A phenylalanine on a helix, flanked in the sequence by charged and polar residues, was the landmark of this site on an aldolase from Rhodospirillales. The binder was a nanobody of 126 residues, numbered here sequentially along the chain, as is the target. All structures and changes in binding were computed, and none was measured.

Target sequence: MTDAFREIEKSHEAKFKLDEERQFKAQSRCNRRLGAWAAERMGLAGSKAGDYAQALVLYNLDHPEPHAVIAKIESDFAAAGVQVGEREIIAHCERFRAEALEELLSVYPDPLDADHMQIGG

Starting nanobody: QVQLVESGGGSVQAGGSLRLSCAASGNINSNTALGWFRQAPGKEREGVAALSVGDGSTYYADSVKGRFTVSLDNAKNTVYLQMNSLKPEDTALYYCAAGFAFSLPDLPNPEDYYYWGQGTQVTVSA

Co-folded model of the target and the binder:
Amino acid sequence: MTDAFREIEKSHEAKFKLDEERQFKAQSRCNRRLGAWAAERMGLAGSKAGDYAQALVLYNLDHPEPHAVIAKIESDFAAAGVQVGEREIIAHCERFRAEALEELLSVYPDPLDADHMQIGG
Amino acid sequence: QVQLVESGGGSVQAGGSLRLSCAASGNINSNTALGWFRQAPGKEREGVAALSVGDGSTYYADSVKGRFTVSLDNAKNTVYLQMNSLKPEDTALYYCAAGFAFSLPDLPNPEDYYYWGQGTQVTVSA
Repeated sequence: MTDAFREIEKSHEAKFKLDEERQFKAQSRCNRRLGAWAAERMGLAGSKAGDYAQALVLYNLDHPEPHAVIAKIESDFAAAGVQVGEREIIAHCERFRAEALEELLSVYPDPLDADHMQIGG
Repeated sequence: QVQLVESGGGSVQAGGSLRLSCAASGNINSNTALGWFRQAPGKEREGVAALSVGDGSTYYADSVKGRFTVSLDNAKNTVYLQMNSLKPEDTALYYCAAGFAFSLPDLPNPEDYYYWGQGTQVTVSA
């Protein structure tokens, strides 16, 4: 039925939107945690560390291209005399992103896990 | 680019009420979530209430449900937090924050909010 196909299409669009929202939240959380890590490596503490992390989150909003946040941290490290290269920064970003995605499973069910758990039911 | 200014904090005895206001300026649209957070000394900042600008959906922490109400005046881009039946444990610095609205409401998480006000103090005496 035309209505049935429309409902299936709407369901896929909704599932895709929820996954996109989960990914966006995960990236935001990753940037804040990455900023806190970077601030600690630069010797910032307290409110200064929080200010750096917040600034990095806002930086990503204005510069959404994939390498922008990594390059900013690398530049800030160089200015602060921190000997940490791009590879290590990327590794921390990937870890923080993965952790954030896992935490978001309770709000945004993983499409694969949801499909797997719902097959029998 | 969003600027947020809180007001309405103060001191009140337990059982009393306060109304917080947060004037938002900049790009507030149907994709914006406006939230209230609070932080007591020595504790982590926690979500209190949130509102999605697009559809008016709201969310409340269990500890404030039935006592606090969040609302939005779209014409003035001002979000309010009506706080009734206040308790000493509600004492905190209250922040207004703006973030990206999402389809599934959940407890507001500070990590999901990008723009923050400077805070307004609420003190509830026993």

That phenylalanine, Phe24, lay in a mostly helical site with hydrophobic residues (Leu18, Val57, Leu58, Leu61, Val107, Tyr108), basic ones (Lys25, Arg29, Arg32) and the acidic Glu21. The nanobody met them through its CDR3 loop, where every replacement fell. Binder residues below are numbered from 100 to 115, and within that span only Val107 and Tyr108 refer to the target. Each mutant was compared with its parent sequence, the best design up to then.

The first mutant had leucine in place of Phe102, whose ring lay against the target's Glu21, Phe24 and Lys25. With this replacement, the binder appeared in the model to match the parent sequence, which was kept. Leucine rested on Glu20 and Glu21 instead, so the ring seemed dispensable here.

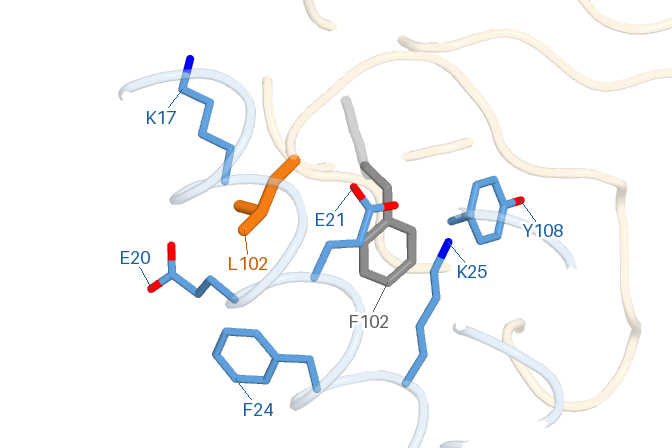
Leucine in place of Phe102 near Glu21, Phe24 and Lys25, with the old side chain gray, the new one orange and target residues blue. Throughout, dashed lines are the polar contacts of just the one model drawn; the text goes by what most predictions agree on, which may be fewer bonds.

Next, the same leucine came with glutamate in place of Asp112, which formed salt bridges with the target's Lys25 and Arg29. My guess from the prediction was that the pair greatly weakened binding. No reliable pose emerged. Since leucine alone had been tolerated, suspicion fell on the longer acid or on the combination.

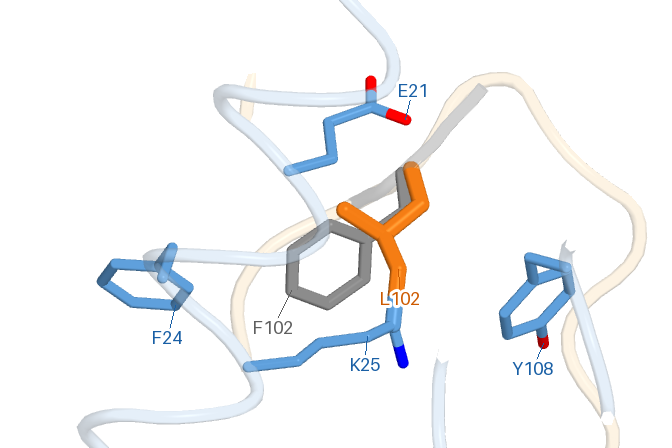
Leucine in place of Phe102, with target Glu21, Phe24, Lys25 and Tyr108.

Serine in place of Asp112 then changed that salt-bridging residue alone. It made predicted binding far weaker, and the model could not place the binder with confidence. A short, neutral side chain presumably could not stand in for a carboxylate beside the target's basic residues.

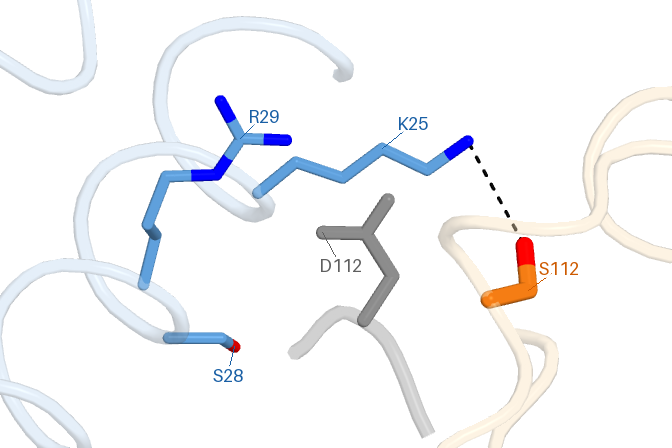
Serine in place of Asp112, with target Lys25, Ser28 and Arg29.

Another mutant carried tyrosine in place of Asp106, which grazed Lys25 and Val107, and valine in place of Tyr114, which lay on Phe24, Ser28, Val57 and Leu61. When introduced into this binder, they had little effect on predicted binding, and neither was retained. The new tyrosine reached Tyr108, while valine kept the hydrophobic contacts and a backbone hydrogen bond to Gln54. Phe102 lost its contact with Lys25, and Asp112 its salt bridge to it, so gains and losses may have cancelled.

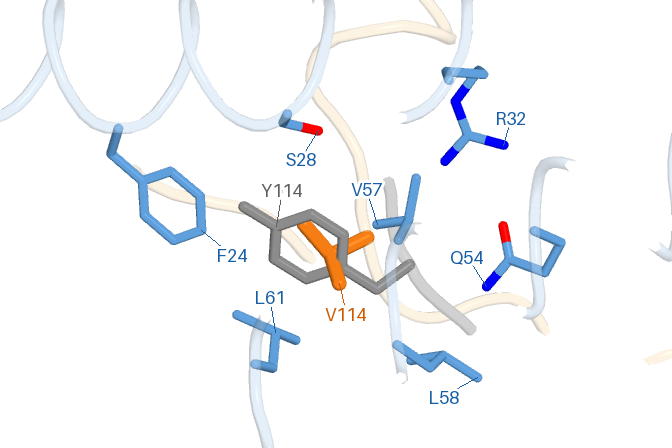
Valine in place of Tyr114, with target Phe24, Gln54, Val57 and Leu61.

Then came isoleucine in place of Leu104, which sat against the target's Leu18 and Tyr108. With isoleucine there, the binder was predicted to outbind the parent sequence, and this mutant took over that role. It kept both contacts and added Val107, suggesting that a side chain branched nearer the backbone fitted this hydrophobic patch better.

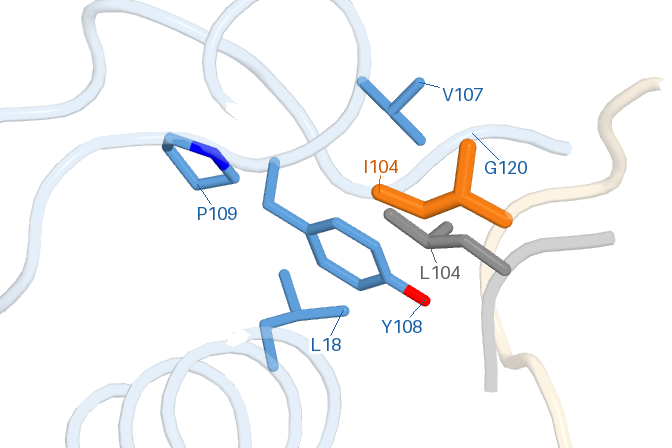
Isoleucine in place of Leu104, with target Leu18, Val107 and Tyr108.

The next mutant combined glycine in place of Ala101, leucine in place of Ile104, valine in place of Pro110 and asparagine in place of Asp112. Ala101 and Pro110 had only brushed Glu21 and Arg32, respectively, while Ile104 occupied its patch and Asp112 paired with Arg29. My reading of the prediction was that the set severely weakened binding. It gave no trustworthy pose. Losing the charge at 112 was a plausible cause, though the glycine and the missing proline might also have loosened the loop.

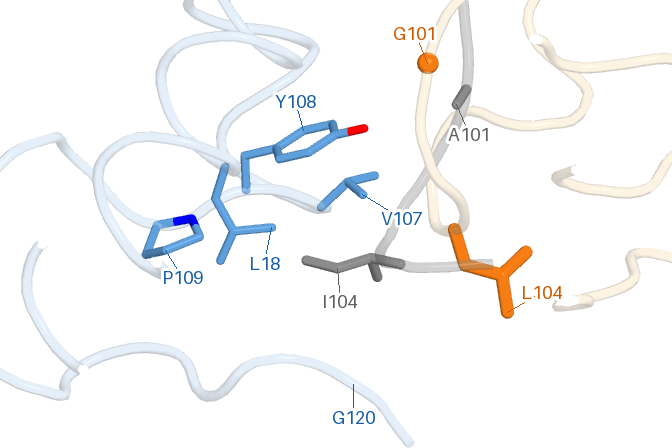
Leucine in place of Ile104 and glycine in place of Ala101, laid onto the parent's pose, with target Leu18, Val107 and Tyr108.

Serine in place of Asp106, glutamine in place of Asn109, glutamate in place of Asp112 and glutamine in place of Tyr115 were then tried together. The old residues had touched, in order, Val107, Arg29, both Lys25 and Arg29, and Leu58. The set made computed binding far stronger, and all four replacements passed into the parent sequence.

The pose shifted. Ser106 hydrogen-bonded to Lys25 and Glu112 formed a salt bridge with it, while Gln109 and Gln115 made little steady contact. The binder's Glu111 traded a salt bridge to Arg33 for bridges to Arg29 and Arg32, and escaped a nearby target glutamate. Better charge pairing probably helped, but no single replacement could be credited. Glutamate at 112 had also been in a mutant that fared badly, so its value apparently depended on its neighbours.

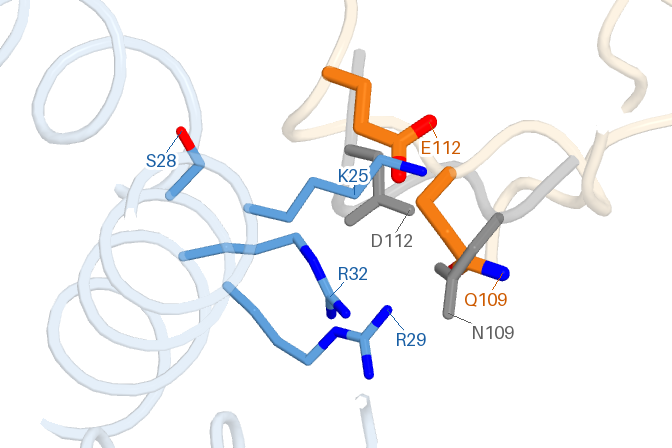
Glutamate in place of Asp112 and glutamine in place of Asn109, with target Lys25, Ser28, Arg29 and Arg32.

Leucine in place of Ile104, which still lay on Leu18, Val107 and Tyr108, was next tried alone. When introduced into this binder, it impaired predicted binding and was dropped. Leucine touched the same residues, so the contacts did not explain the loss, but the preference for isoleucine had now appeared in both directions.

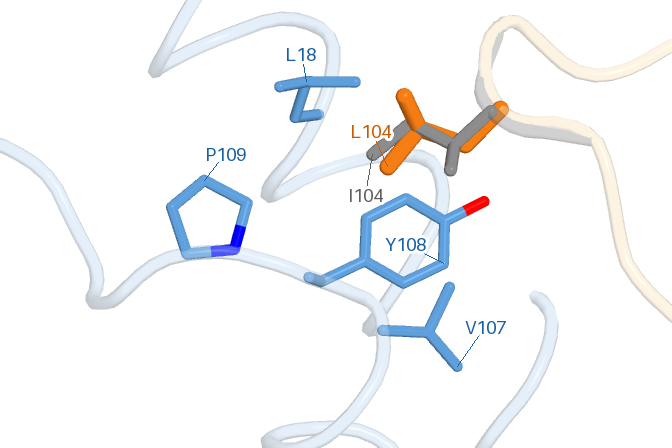
Leucine in place of Ile104, with target Leu18, Val107 and Tyr108.

Proline in place of Ile104 followed, paired with glycine in place of Ser106, a hydrogen-bond partner of Lys25. With these replacements, the modelled binder fell far short of the parent sequence. Proline reached only Tyr108, glycine held no lasting contact, and the binder's Ser103 lost its side-chain hydrogen bond to Glu21. Both residues alter backbone preferences, so this stretch of loop may have been distorted as well as trimmed.

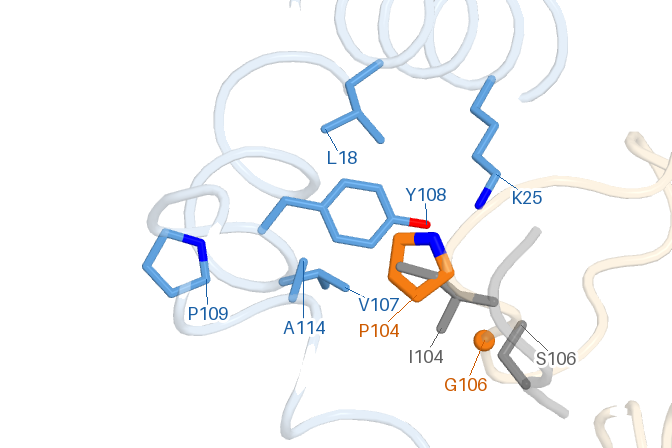
Proline in place of Ile104 and glycine in place of Ser106, with target Leu18, Lys25, Val107 and Tyr108.

The following mutant had tyrosine in place of Glu112, the salt-bridge partner of Lys25. My guess, going by the model, was that this weakened binding drastically. No dependable pose was found. The ring may have been too bulky, but every mutant with a neutral residue here had fared badly, which pointed to the lost charge.

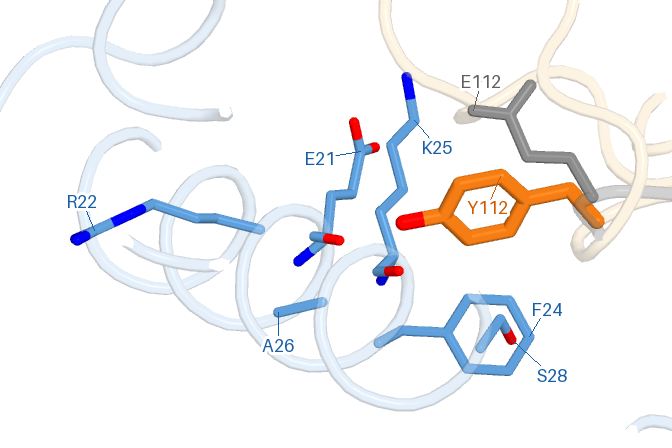
Tyrosine in place of Glu112, laid onto the parent's pose, with target Phe24, Lys25 and Ser28.

Valine in place of Phe100 then accompanied phenylalanine in place of Tyr114. Phe100 had rested on Phe24 and Leu61, whereas Tyr114, since the shift in pose, only skimmed Leu58 and Leu61. The pair made predicted binding stronger, and both joined the parent sequence. Val100 had no steady contact, but Phe114 settled against Phe24, Val57, Leu58 and Leu61, and Glu111 gained a backbone hydrogen bond to Ser28. Shrinking one ring may have made room for the other, now without its polar hydroxyl, though neither replacement was tested alone.

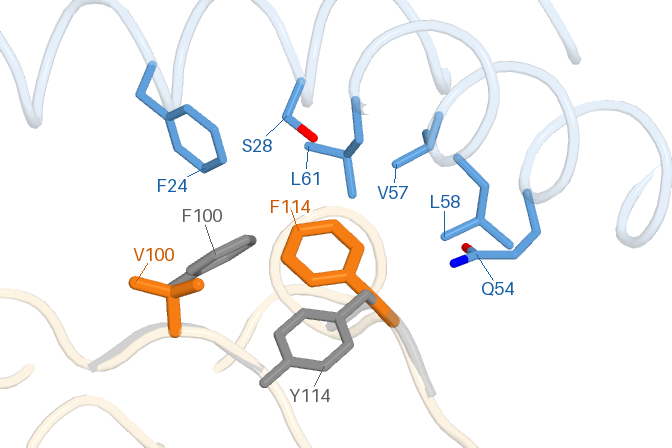
Phenylalanine in place of Tyr114 and valine in place of Phe100, with target Phe24, Val57, Leu58 and Leu61.

Arginine in place of Glu111 altered the residue that lay on Ser28 and bridged Arg29 and Arg32. When introduced into this binder, it badly impaired computed binding, leaving the pose unresolved. A positive charge facing those arginines would be expected to turn attraction into repulsion.

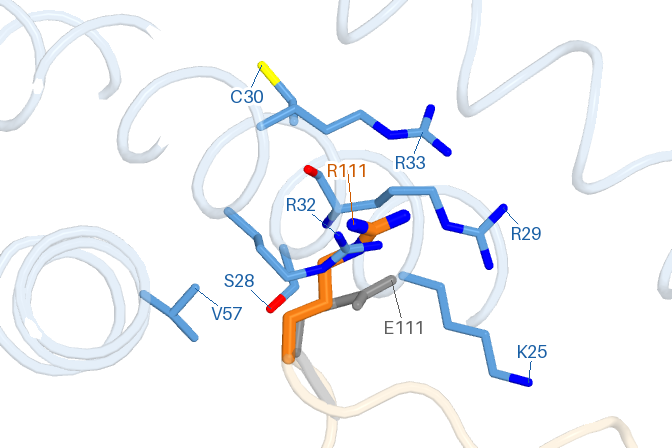
Arginine in place of Glu111, laid onto the parent's pose, with target Ser28, Arg29, Arg32 and Arg33.

Another mutant had leucine in place of Phe102, glutamate in place of Ser103, glutamine in place of Glu111 and serine in place of Tyr113. Phe102 had lain on Glu21, Phe24 and Lys25, Ser103 had hydrogen-bonded to Glu21, Glu111 had held the arginines, and the backbone of Tyr113 had bonded to Gln54. With this set, the binder was predicted to underperform the parent sequence by a wide margin, and it found no convincing pose. Putting an acid beside Glu21 and removing one from the arginines were both likely liabilities, but could not be separated.

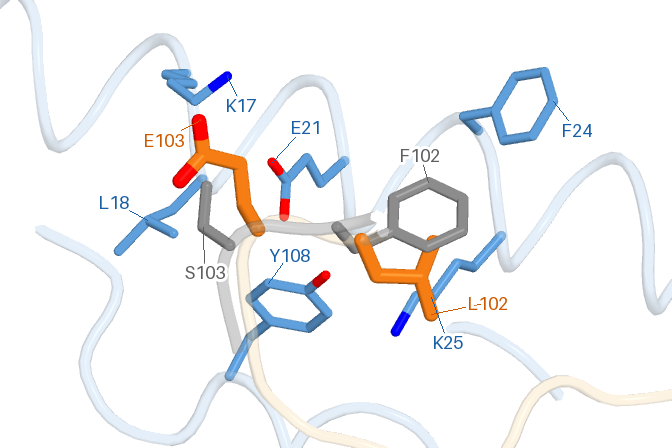
Leucine in place of Phe102 and glutamate in place of Ser103, laid onto the parent's pose, with target Glu21, Phe24 and Lys25.

Leucine in place of Phe102 was also combined with lysine in place of Ser103, phenylalanine in place of Pro110 and glutamate in place of Tyr113. Pro110 had lightly touched Arg32 and Gln54, and the others sat as just described. I took the prediction to mean much weaker binding, again without a credible pose. Lysine might have complemented Glu21, but any such benefit did not rescue this combination.

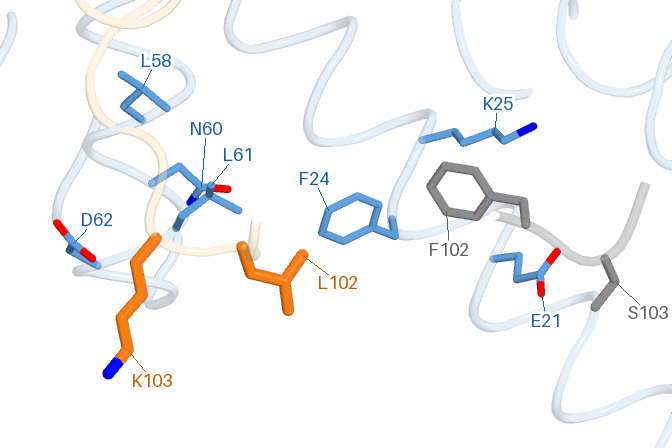
Leucine in place of Phe102 and lysine in place of Ser103, laid onto the parent's pose, with target Glu21, Phe24 and Lys25.

Leucine in place of Ser103 changed only the residue whose backbone and hydroxyl both bonded to Glu21. It made predicted binding far weaker. Leucine kept the backbone bond and touched Leu18, and Ile104 gained a backbone bond to Glu21, but the hydroxyl's bond was gone and Ser106 lost contact with Val107. A small hydrogen-bond donor seemed to be what suited this spot, consistent with the poor showing of the glutamate and lysine mutants.

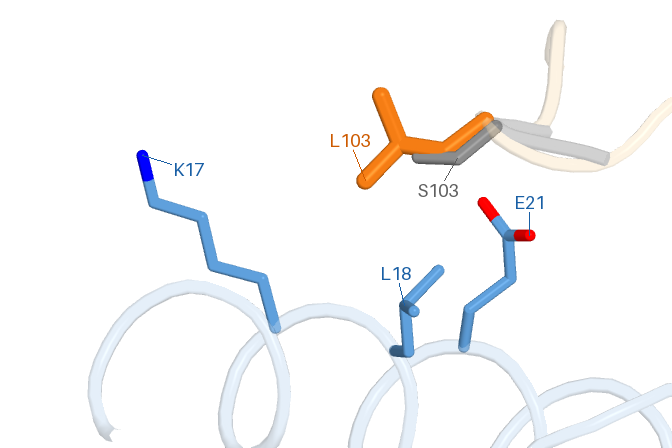
Leucine in place of Ser103, with target Lys17, Leu18 and Glu21.

The best design was therefore the mutant that introduced Val100 and Phe114, having inherited Ile104, Ser106, Gln109, Glu112 and Gln115. It was predicted to bind far better than the starting nanobody, with a confidently modelled interface.

Its sequence: QVQLVESGGGSVQAGGSLRLSCAASGNINSNTALGWFRQAPGKEREGVAALSVGDGSTYYADSVKGRFTVSLDNAKNTVYLQMNSLKPEDTALYYCAAGVAFSIPSLPQPEEYFQWGQGTQVTVSA

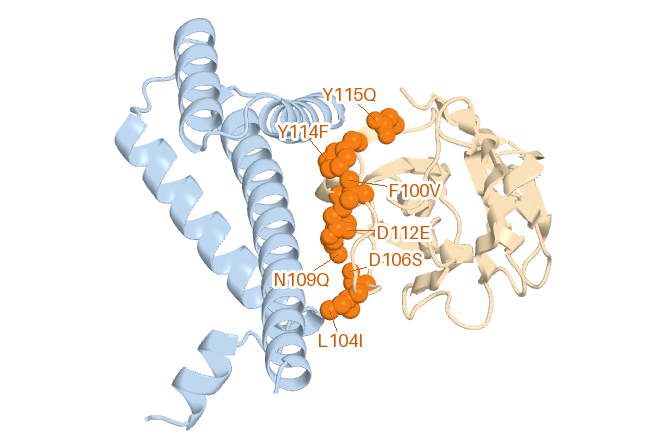
The final complex, with the target pale blue, the binder pale orange and side chains that differ from the start as orange spheres.

Overall, the predictions favored a loop with acidic residues between hydrophobic anchors. One anchor was isoleucine at binder position 104, against Leu18, Val107 and Tyr108. The other was phenylalanine at 114, alongside a smaller residue at 100, against Phe24, Val57, Leu58 and Leu61. Between them, the models favored glutamate at 111 for Arg29 and Arg32, and an acid at 112 beside Lys25, although its salt bridge was absent from the final model. Serines at 103 and 106 supplied hydrogen bonds to Glu21 and Lys25, while Phe102 added packing that leucine could replace in the starting design. The things to avoid, by these predictions, were a neutral or positive residue at 111, a neutral one at 112, a larger side chain at 103, and proline at 104 combined with glycine at 106.